Substitutions in an antibody Fv directed at a ParE-like toxin domain

The target is a ParE-like toxin domain-containing protein from Enterobacterales.

Target sequence: MRARLSGPPADRRIYAKASALLQEFDRGRKVFSRTRQHGYLHINVTAWWRLLSKDAGKSWHLVTHVTFEKEVKK

Starting Fv, numbered sequentially along each chain: VH: EVQLVQSGAEVKKPGSSVKVSCKASGGTFGNHPISWVRQAPGQGLEWMGGIDIDIDLPNYAQKFQGRVTITADESTSTAYMELSSLRSEDTAVYYCARLSKTTLDLDIWGQGTLVTVSS VL: NFMLTQPHSVSESPGKTVTISCTRSSGKIDDASVYWYQQRPGSAPTTVIYRNDERPSGVPDRFSGSIDSSSNSASLTISGLKTEDEADYYCQSVEDSLFALVFGGGTKLTVL

Computed backbone of the complex, before any changes:
Amino acid sequence: MRARLSGPPADRRIYAKASALLQEFDRGRKVFSRTRQHGYLHINVTAWWRLLSKDAGKSWHLVTHVTFEKEVKK
Amino acid sequence: EVQLVQSGAEVKKPGSSVKVSCKASGGTFGNHPISWVRQAPGQGLEWMGGIDIDIDLPNYAQKFQGRVTITADESTSTAYMELSSLRSEDTAVYYCARLSKTTLDLDIWGQGTLVTVSS
Amino acid sequence: NFMLTQPHSVSESPGKTVTISCTRSSGKIDDASVYWYQQRPGSAPTTVIYRNDERPSGVPDRFSGSIDSSSNSASLTISGLKTEDEADYYCQSVEDSLFALVFGGGTKLTVL
């Protein structure tokens, strides 16, 4: 089952890279890390964009780095 | 190991353009964004823009939108910043700096390029 | 856009402690991480604090960073001041909507 991707609009090149990274994740490649406090999965897309999963990779949100920092601290 | 080496100082007339180069060595060029920061004599640091090299996506400070063009050439490991319609107020040291993908600070800086704009 | 305001200069004696403030004009200081750079005359800046309070390898532990939500500010604290700490210090944060780096105006630290 493919992981779901959601999030705000971004430049098409950012969205394309995020989608390619999730294809690697779906293939079982370790493209992700875990957050320290909650163990959420995250993937660096660019310096400013992250993919965040709070459900162990079933769904993913494309978020800005600023939003990411807020979300992983809750 | 990673170094950023910039092109030499330039003297320019008002209304002309300048293009500063920033060559990376000792590391992977496309893995980190490059930012451009200037500093007028006796003044503070001012961010001009940057480029995410691996997706060829530049980003510009609103103040410089329309006058600055930032590009990169992966085959030569070189980033470029071009500033057009130069004024005397553009006299500054221009730095390139690498944005660390992990810590998000500007962790490696070029030596700076003095651009002097005078009649 | 927001601005980051720093004192123009601070001074203190060797061995003492100095704190350099960085106040955000609009939005919350907590909205993005704050970074601190040291710049000696004739040199490019170097990072002394990243992500509010973390030190790069090689930066002495007498350098520390903090956030104060109530005053909407960040601070760089340097304890045990040495003459080699005499430099310009800049805070920096990120404007999320524009993905723009924002620098404070800079603070000249004099060690008397």
């Amino acid at each position: 089952m493919r992981a779901r991707l959601s999030g705000p609009p971004a430049d098409r090149r950012i969205y394309a890279k995020a989608s390619a990274l999730l294809q690697e994740f779906d293939r079982g490649r370790k493209v992700f890390s875990r957050t320290r406090q909650h163990g959420y999965l995250h993937i660096n897309v660019t310096a400013w964009w992250r993919l965040l999963s709070k459900d162990a990779g079933k769904s993913w949100h494309l978020v800005t780095h600023v939003t990411f920092e807020k979300e992983v601290k809750k | 190991e990673v170094q950023l080496v910039q092109s030499g100082a330039e003297v320019k007339k008002p209304g002309s353009s300048v293009k500063v180069s920033c060559k990376a060595s000792g590391g992977t060029f496309g893995n980190h964004p490059i930012s451009w920061v200037r500093q007028a004599p006796g003044q503070g640091l001012e961010w001009m823009g940057g480029i995410d090299i691996d997706i060829d996506l530049p980003n510009y400070a609103q103040k410089f939108q329309g006058r600055v063009t930032i590009t990169a050439d992966e085959s030569t490991s070189t980033a470029y910043m071009e500033l057009s319609s130069l004024r005397s107020e553009d006299t500054a040291v221009y730095y390139c700096a690498r944005l660390s993908k992990t810590t998000l600070d500007l962790d490696i800086w070029g030596q700076g390029t003095l651009v002097t704009v005078s009649s | 856009n927001f601005m980051l305001t720093q004192p123009h200069s601070v001074s203190e004696s060797p061995g003492k402690t100095v704190t350099i403030s960085c106040t955000r004009s609009s939005g919350k200081i907590d909205d993005a991480s704050v970074y601190w750079y040291q710049q000696r005359p004739g040199s490019a800046p170097t990072t002394v604090i990243y992500r509010n309070d973390e030190r790069p390898s090689g930066v002495p532990d007498r350098f520390s960073g903090s956030i104060d939500s109530s005053s909407n500010s960040a601070s760089l604290t340097i304890s045990g001041l040495k003459t080699e700490d005499e430099a310009d210090y800049y805070c920096q944060s990120v404007e999320d909507s524009l993905f723009a780096l924002v620098f404070g105006g800079g603070t000249k630290l004099t060690v008397l």

All structures and changes in binding described here come from computation, and none has been measured.

1. The model indicates that heavy-chain N31R leaves the interface with the target intact. Neither asparagine nor arginine holds a lasting contact with the target from this CDR-H1 position, so the added length and charge appear to find no partner. The starting design is retained.

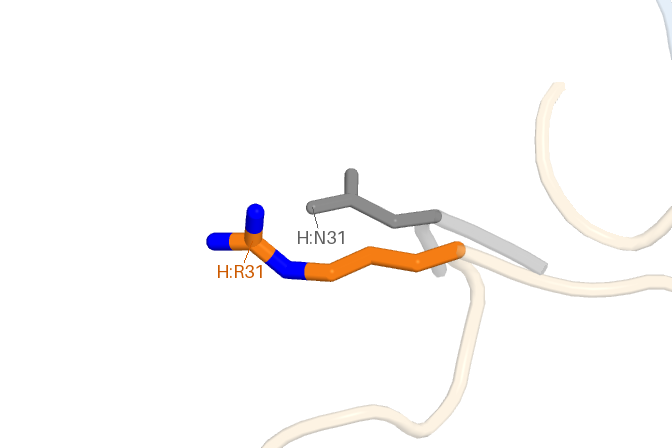
Heavy-chain N31R is shown with the old side chain in gray and the new one in orange; target residues, blue in the close-ups, are too distant to appear here. Throughout, dashed lines are the polar contacts of just the one model drawn; a bond that most other predictions lack is treated as absent in the text.

2. Against the target, the light-chain N52T form is predicted to perform on a par with the starting design. This CDR-L2 residue has no persistent partner before or after the substitution. Light-chain D31 stops resting against target K70, at no evident cost, and the substitution is not kept.

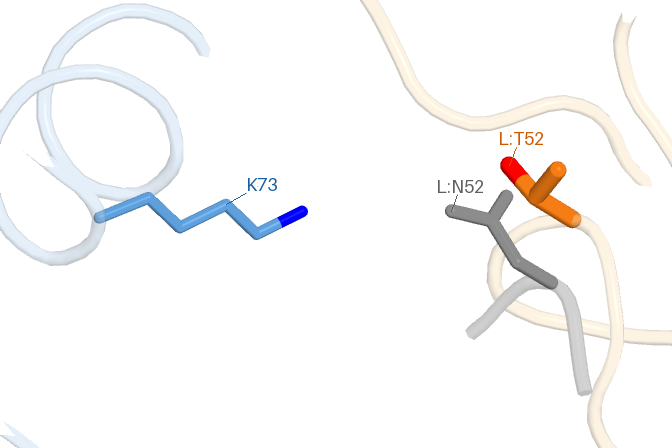
Light-chain N52T is shown with target K73.

3. The heavy-chain H32N variant, also built from the starting design, is predicted to bind neither more strongly nor more weakly. Neither histidine nor the smaller asparagine engages the target consistently from this part of CDR-H1, which probably explains the indifference. The starting design stands.

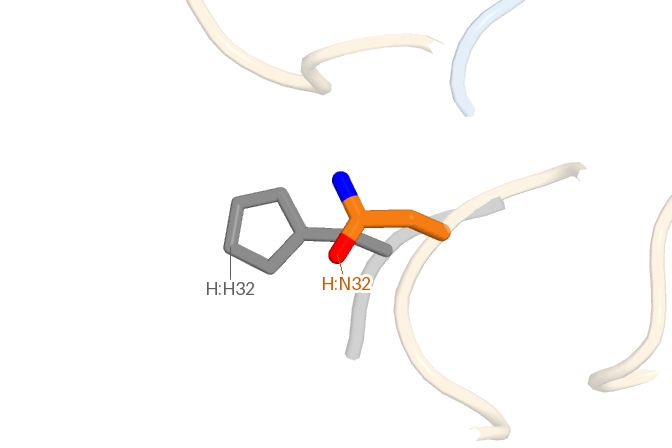
Heavy-chain H32N is shown with no target residue near enough to draw.

4. According to the model, light-chain F99Q strengthens the interface. In CDR-L3, phenylalanine lies against target W48, W49 and T64, whereas glutamine keeps only W48. Elsewhere, heavy-chain K101 gains a backbone hydrogen bond to target R50 and a contact with T46, although it also approaches the like-charged target K17, and light-chain D31 loses its packing against target K70. A slimmer, more flexible residue may let CDR-H3 settle more favorably on the target. This variant becomes the best design so far.

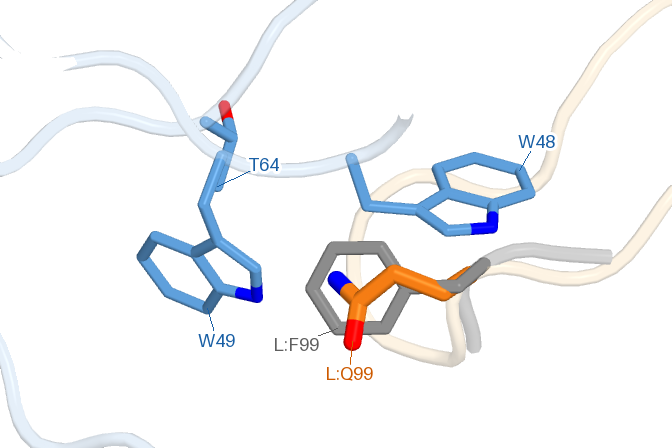
Light-chain F99Q is shown with target W48, W49 and T64.

5. The heavy-chain D52F + light-chain Q99Y form performs far worse in prediction than the best design so far. In CDR-H2, phenylalanine retains the aspartate's contact with target T46 and adds W48, while the tyrosine meets W48 as glutamine does. Light-chain S97 reaches target P8, but heavy-chain K101 loses its contacts around target T46, R50 and K17. Two new rings beside W48 may crowd the interface, though this variant cannot apportion the loss between them. Both are discarded.

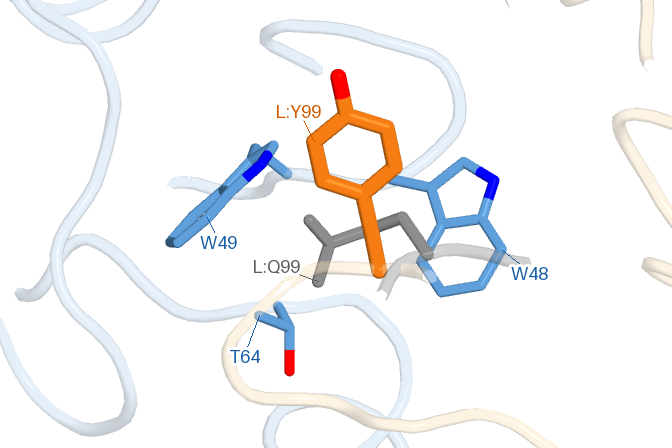
Light-chain Q99Y is shown with target W48, W49 and T64.

6. Built from the best design so far, the heavy-chain P33F variant is expected to be neither a stronger nor a weaker binder. The CDR-H1 proline sits against target A47, and phenylalanine meets W48 instead, while heavy-chain K101 is no longer close to target T46 or K17. The gains and losses seem to cancel, and proline stays.

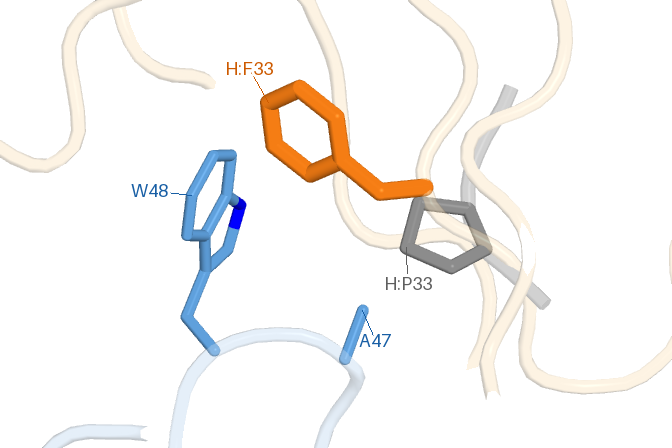
Heavy-chain P33F is shown with target A47 and W48.

7. In the model, light-chain A100S leaves the interface much as it is. Alanine and serine alike only graze target W48 from CDR-L3, so the added hydroxyl probably has little to act on. The substitution is not carried forward.

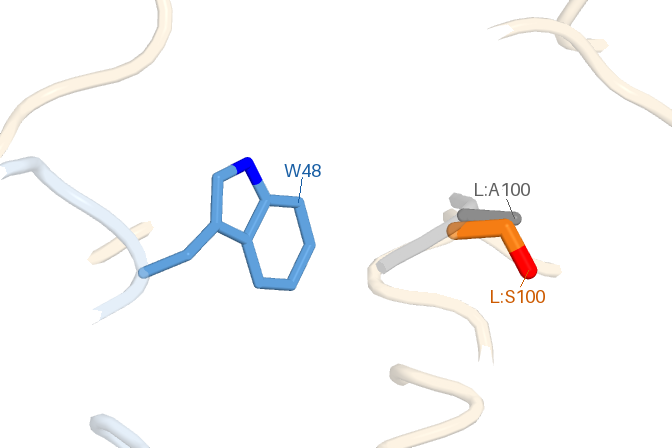
Light-chain A100S is shown with target W48.

8. Against the target, the heavy-chain L104V + light-chain R51E form is computed to perform worse than the best design so far. The CDR-H3 leucine spans target A47, W48 and H65, but the shorter valine reaches only H65. In CDR-L2, an arginine on the fringe of target E69 becomes a glutamate, bringing two negative charges together. Light-chain V94 gains target V66, and heavy-chain K101 parts from target T46 and K17. Lost nonpolar contact and charge repulsion are both plausible causes, but neither is isolated. The pair is dropped.

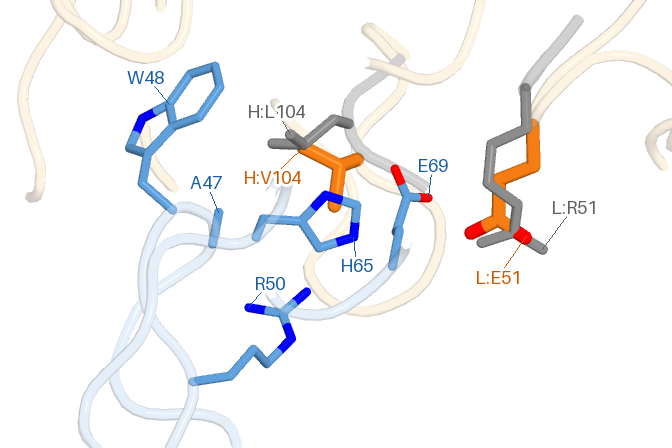
Heavy-chain L104V + light-chain R51E is shown with target A47, W48, R50, H65 and E69.

9. The heavy-chain D52I variant is predicted to be a much weaker binder than the best design so far. Isoleucine still touches target T46, but the Fv shifts on the target, and heavy-chain K101 loses its backbone hydrogen bond to target R50 along with its proximity to T46 and K17. Together with variant 5, this suggests that a small polar residue here supports a binding geometry that larger hydrophobic ones disturb. Aspartate is retained.

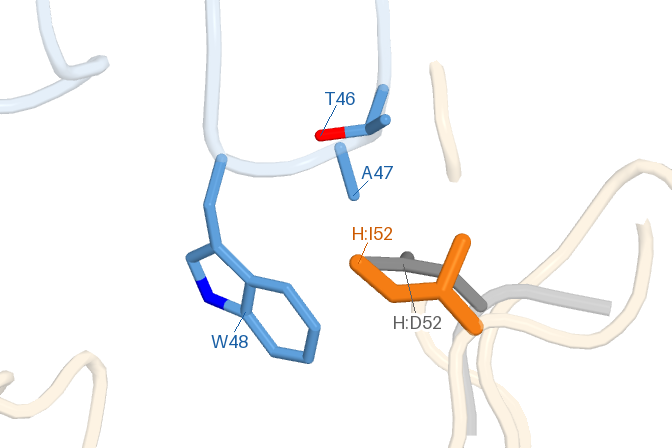
Heavy-chain D52I is shown with target T46, A47 and W48.

10. The model finds that heavy-chain D56G strengthens the interface. Both residues form a backbone hydrogen bond from CDR-H2 to target R13, so the local contacts do not explain the gain. Glycine may ease the turn of the loop. Heavy-chain K101 also ceases to lie near target K17, which could relieve repulsion, although it gives up target T46 as well. D56G joins light-chain F99Q in the best design so far.

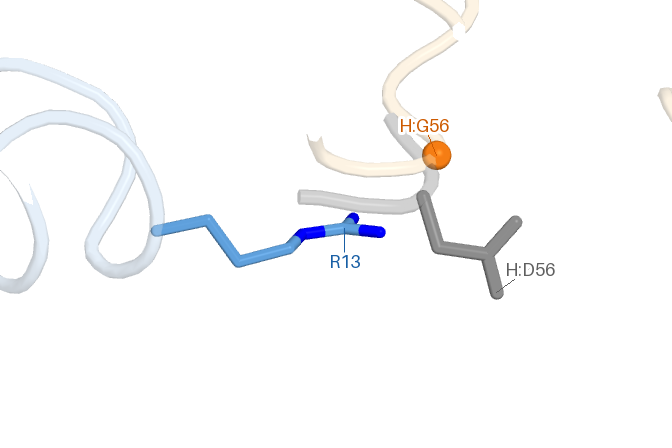
Heavy-chain D56G is shown with target R13.

11. The light-chain D96W form is predicted to perform far worse than the best design so far. The CDR-L3 aspartate forms a hydrogen bond with target T64 and fits against T64 and V66. With tryptophan, the Fv cannot be placed reliably on the target, so its new contacts are unknown. The indole probably forfeits that hydrogen bond and demands more room than the site offers. Aspartate stays.

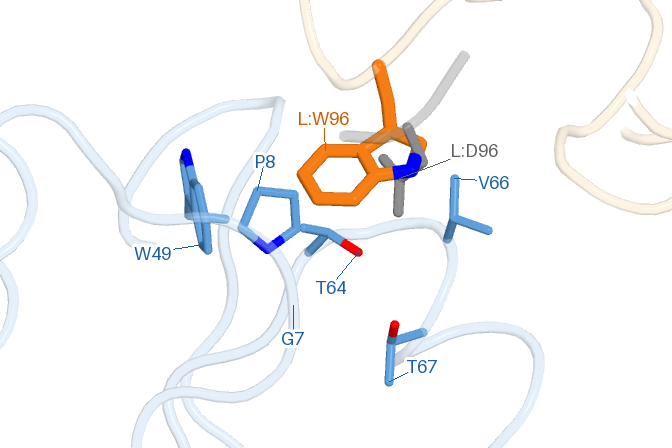
Light-chain D96W is shown with target G7, P8, W49, T64, V66 and T67.

12. Derived from the best design so far, the light-chain V94L variant is modelled as by far the weaker binder. Leucine contacts target W48 from CDR-L3 just as valine does, but heavy-chain L104 loses W48, and light-chain S33 loses its hydrogen bond to target E69. The space around this tryptophan may be so tight that one extra carbon displaces neighboring loops. Valine is kept.

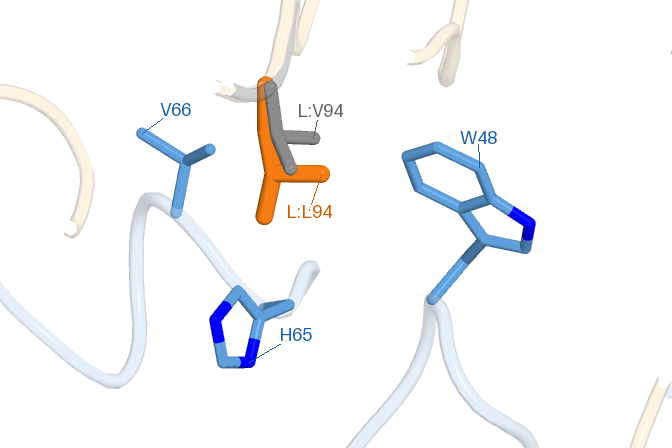
Light-chain V94L is shown with target W48, H65 and V66, with the previous binder superposed on the new pose.

13. The model indicates that heavy-chain K101I weakens the interface. Isoleucine preserves the CDR-H3 lysine's contact with target A47 and its backbone hydrogen bond to R50, and it adds T46, so the contacts do not account for the decline. Branching close to the backbone may suit this loop poorly. The substitution is set aside.

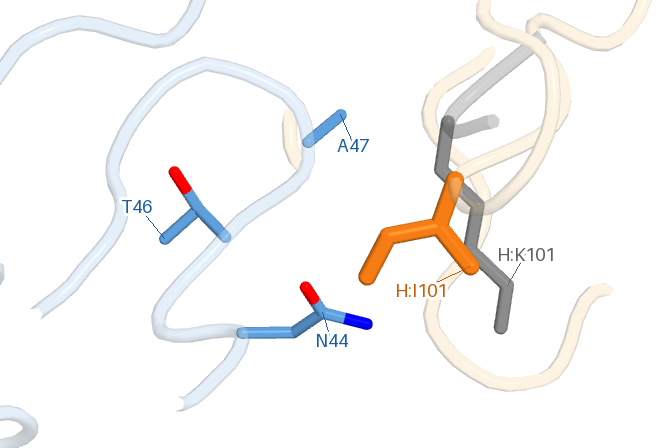
Heavy-chain K101I is shown with target N44, T46 and A47.

14. Against the target, the light-chain D30M form is expected to perform about as well as the best design so far. Both side chains merely brush target K70 from CDR-L1, which suggests that the negative charge contributes little here. The design remains unchanged.

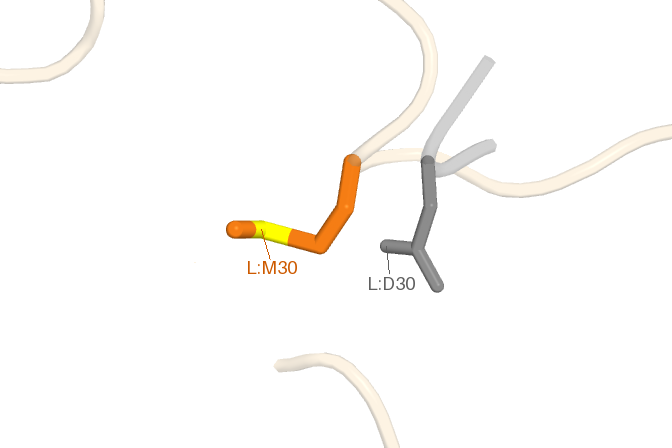
Light-chain D30M is shown with no target residue within drawing range.

15. The heavy-chain K101W + light-chain S33P variant is built from the best design so far and is predicted to be the stronger binder. Tryptophan keeps the contact with target A47 and the backbone hydrogen bond to R50, and it extends across N44 and T46. In CDR-L1, proline exchanges the serine's hydrogen bond to target E69 for nonpolar contact with V66, while light-chain D31 gains a backbone hydrogen bond to target K70. The broad indole may cover the target's strand well, and proline may steady its loop, but their contributions cannot be separated. Both are carried forward.

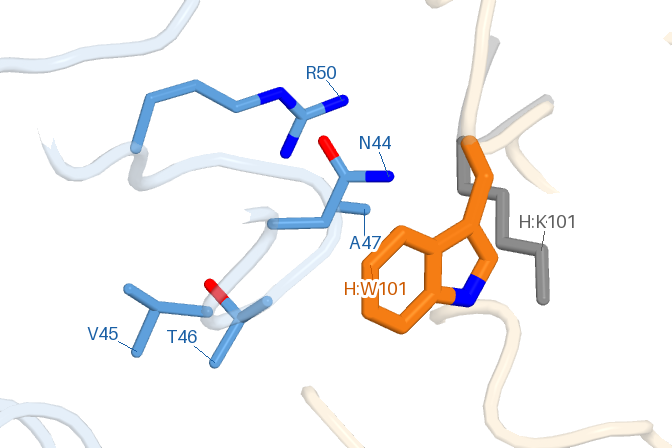
Heavy-chain K101W is shown with target N44, V45, T46, A47 and R50.

16. In the model, light-chain Q99W greatly weakens the interface. Tryptophan lies against target W48 as glutamine does, while heavy-chain I55 loses its contact with target T46, a small change for so large an effect. Since phenylalanine also fares worse than glutamine, and tyrosine belongs to an unfavorable pair, aromatic bulk here probably hinders the seating of the Fv. Glutamine is retained.

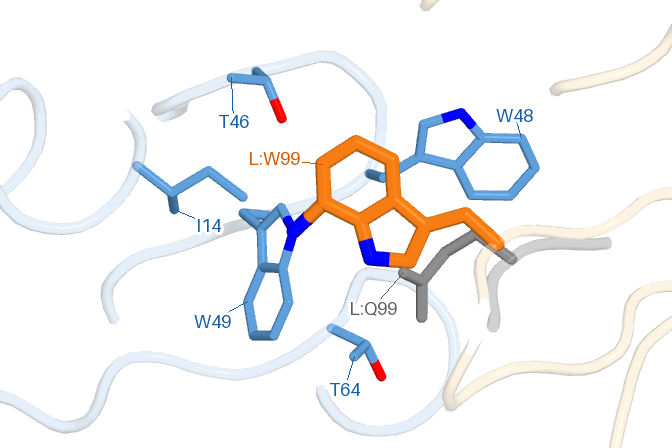
Light-chain Q99W is shown with target I14, T46, W48, W49 and T64.

The best design overall is variant 15, which carries heavy-chain D56G + K101W and light-chain S33P + F99Q. It is predicted to bind far better than the starting design, and its interface is modelled with confidence.

Final sequence: VH: EVQLVQSGAEVKKPGSSVKVSCKASGGTFGNHPISWVRQAPGQGLEWMGGIDIDIGLPNYAQKFQGRVTITADESTSTAYMELSSLRSEDTAVYYCARLSWTTLDLDIWGQGTLVTVSS VL: NFMLTQPHSVSESPGKTVTISCTRSSGKIDDAPVYWYQQRPGSAPTTVIYRNDERPSGVPDRFSGSIDSSSNSASLTISGLKTEDEADYYCQSVEDSLQALVFGGGTKLTVL

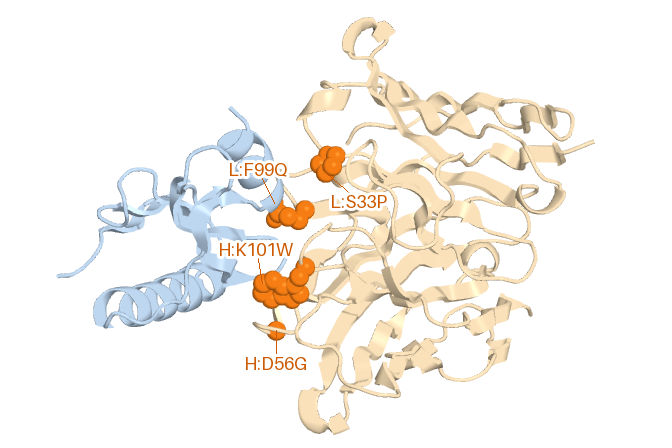
The final complex is shown with the target in pale blue, the binder in pale orange and the side chains that differ from the start as orange spheres.

The predictions favor a binder that encloses target W48 without crowding it. Heavy-chain L99 and L104 and light-chain V94 and L101 supply aliphatic surfaces around this residue, and glutamine is preferred to an aromatic ring at light-chain position 99. Small acidic side chains are favored at heavy-chain D52, against target T46, and at light-chain D96, hydrogen-bonded to target T64.

Around this center, the favored design pairs opposite charges, heavy-chain D54 with target K17 and light-chain R51 with target E69, and lays heavy-chain I55 and L57 against target R13 and I14, although none of these positions is tested alone. Glycine suits heavy-chain position 56, where the bond to target R13 needs no side chain. Heavy-chain W101, over target N44, T46 and A47, and light-chain P33, against target V66, are favored as a pair.

The predictions argue against added hydrophobic bulk at heavy-chain position 52 or light-chain positions 94, 96 and 99, and against isoleucine at heavy-chain position 101. They also disfavor shortening heavy-chain L104 while placing an acid beside target E69. The substitutions tried at the margins, at heavy-chain positions 31 to 33 and light-chain positions 30, 52 and 100, offer no predicted gain.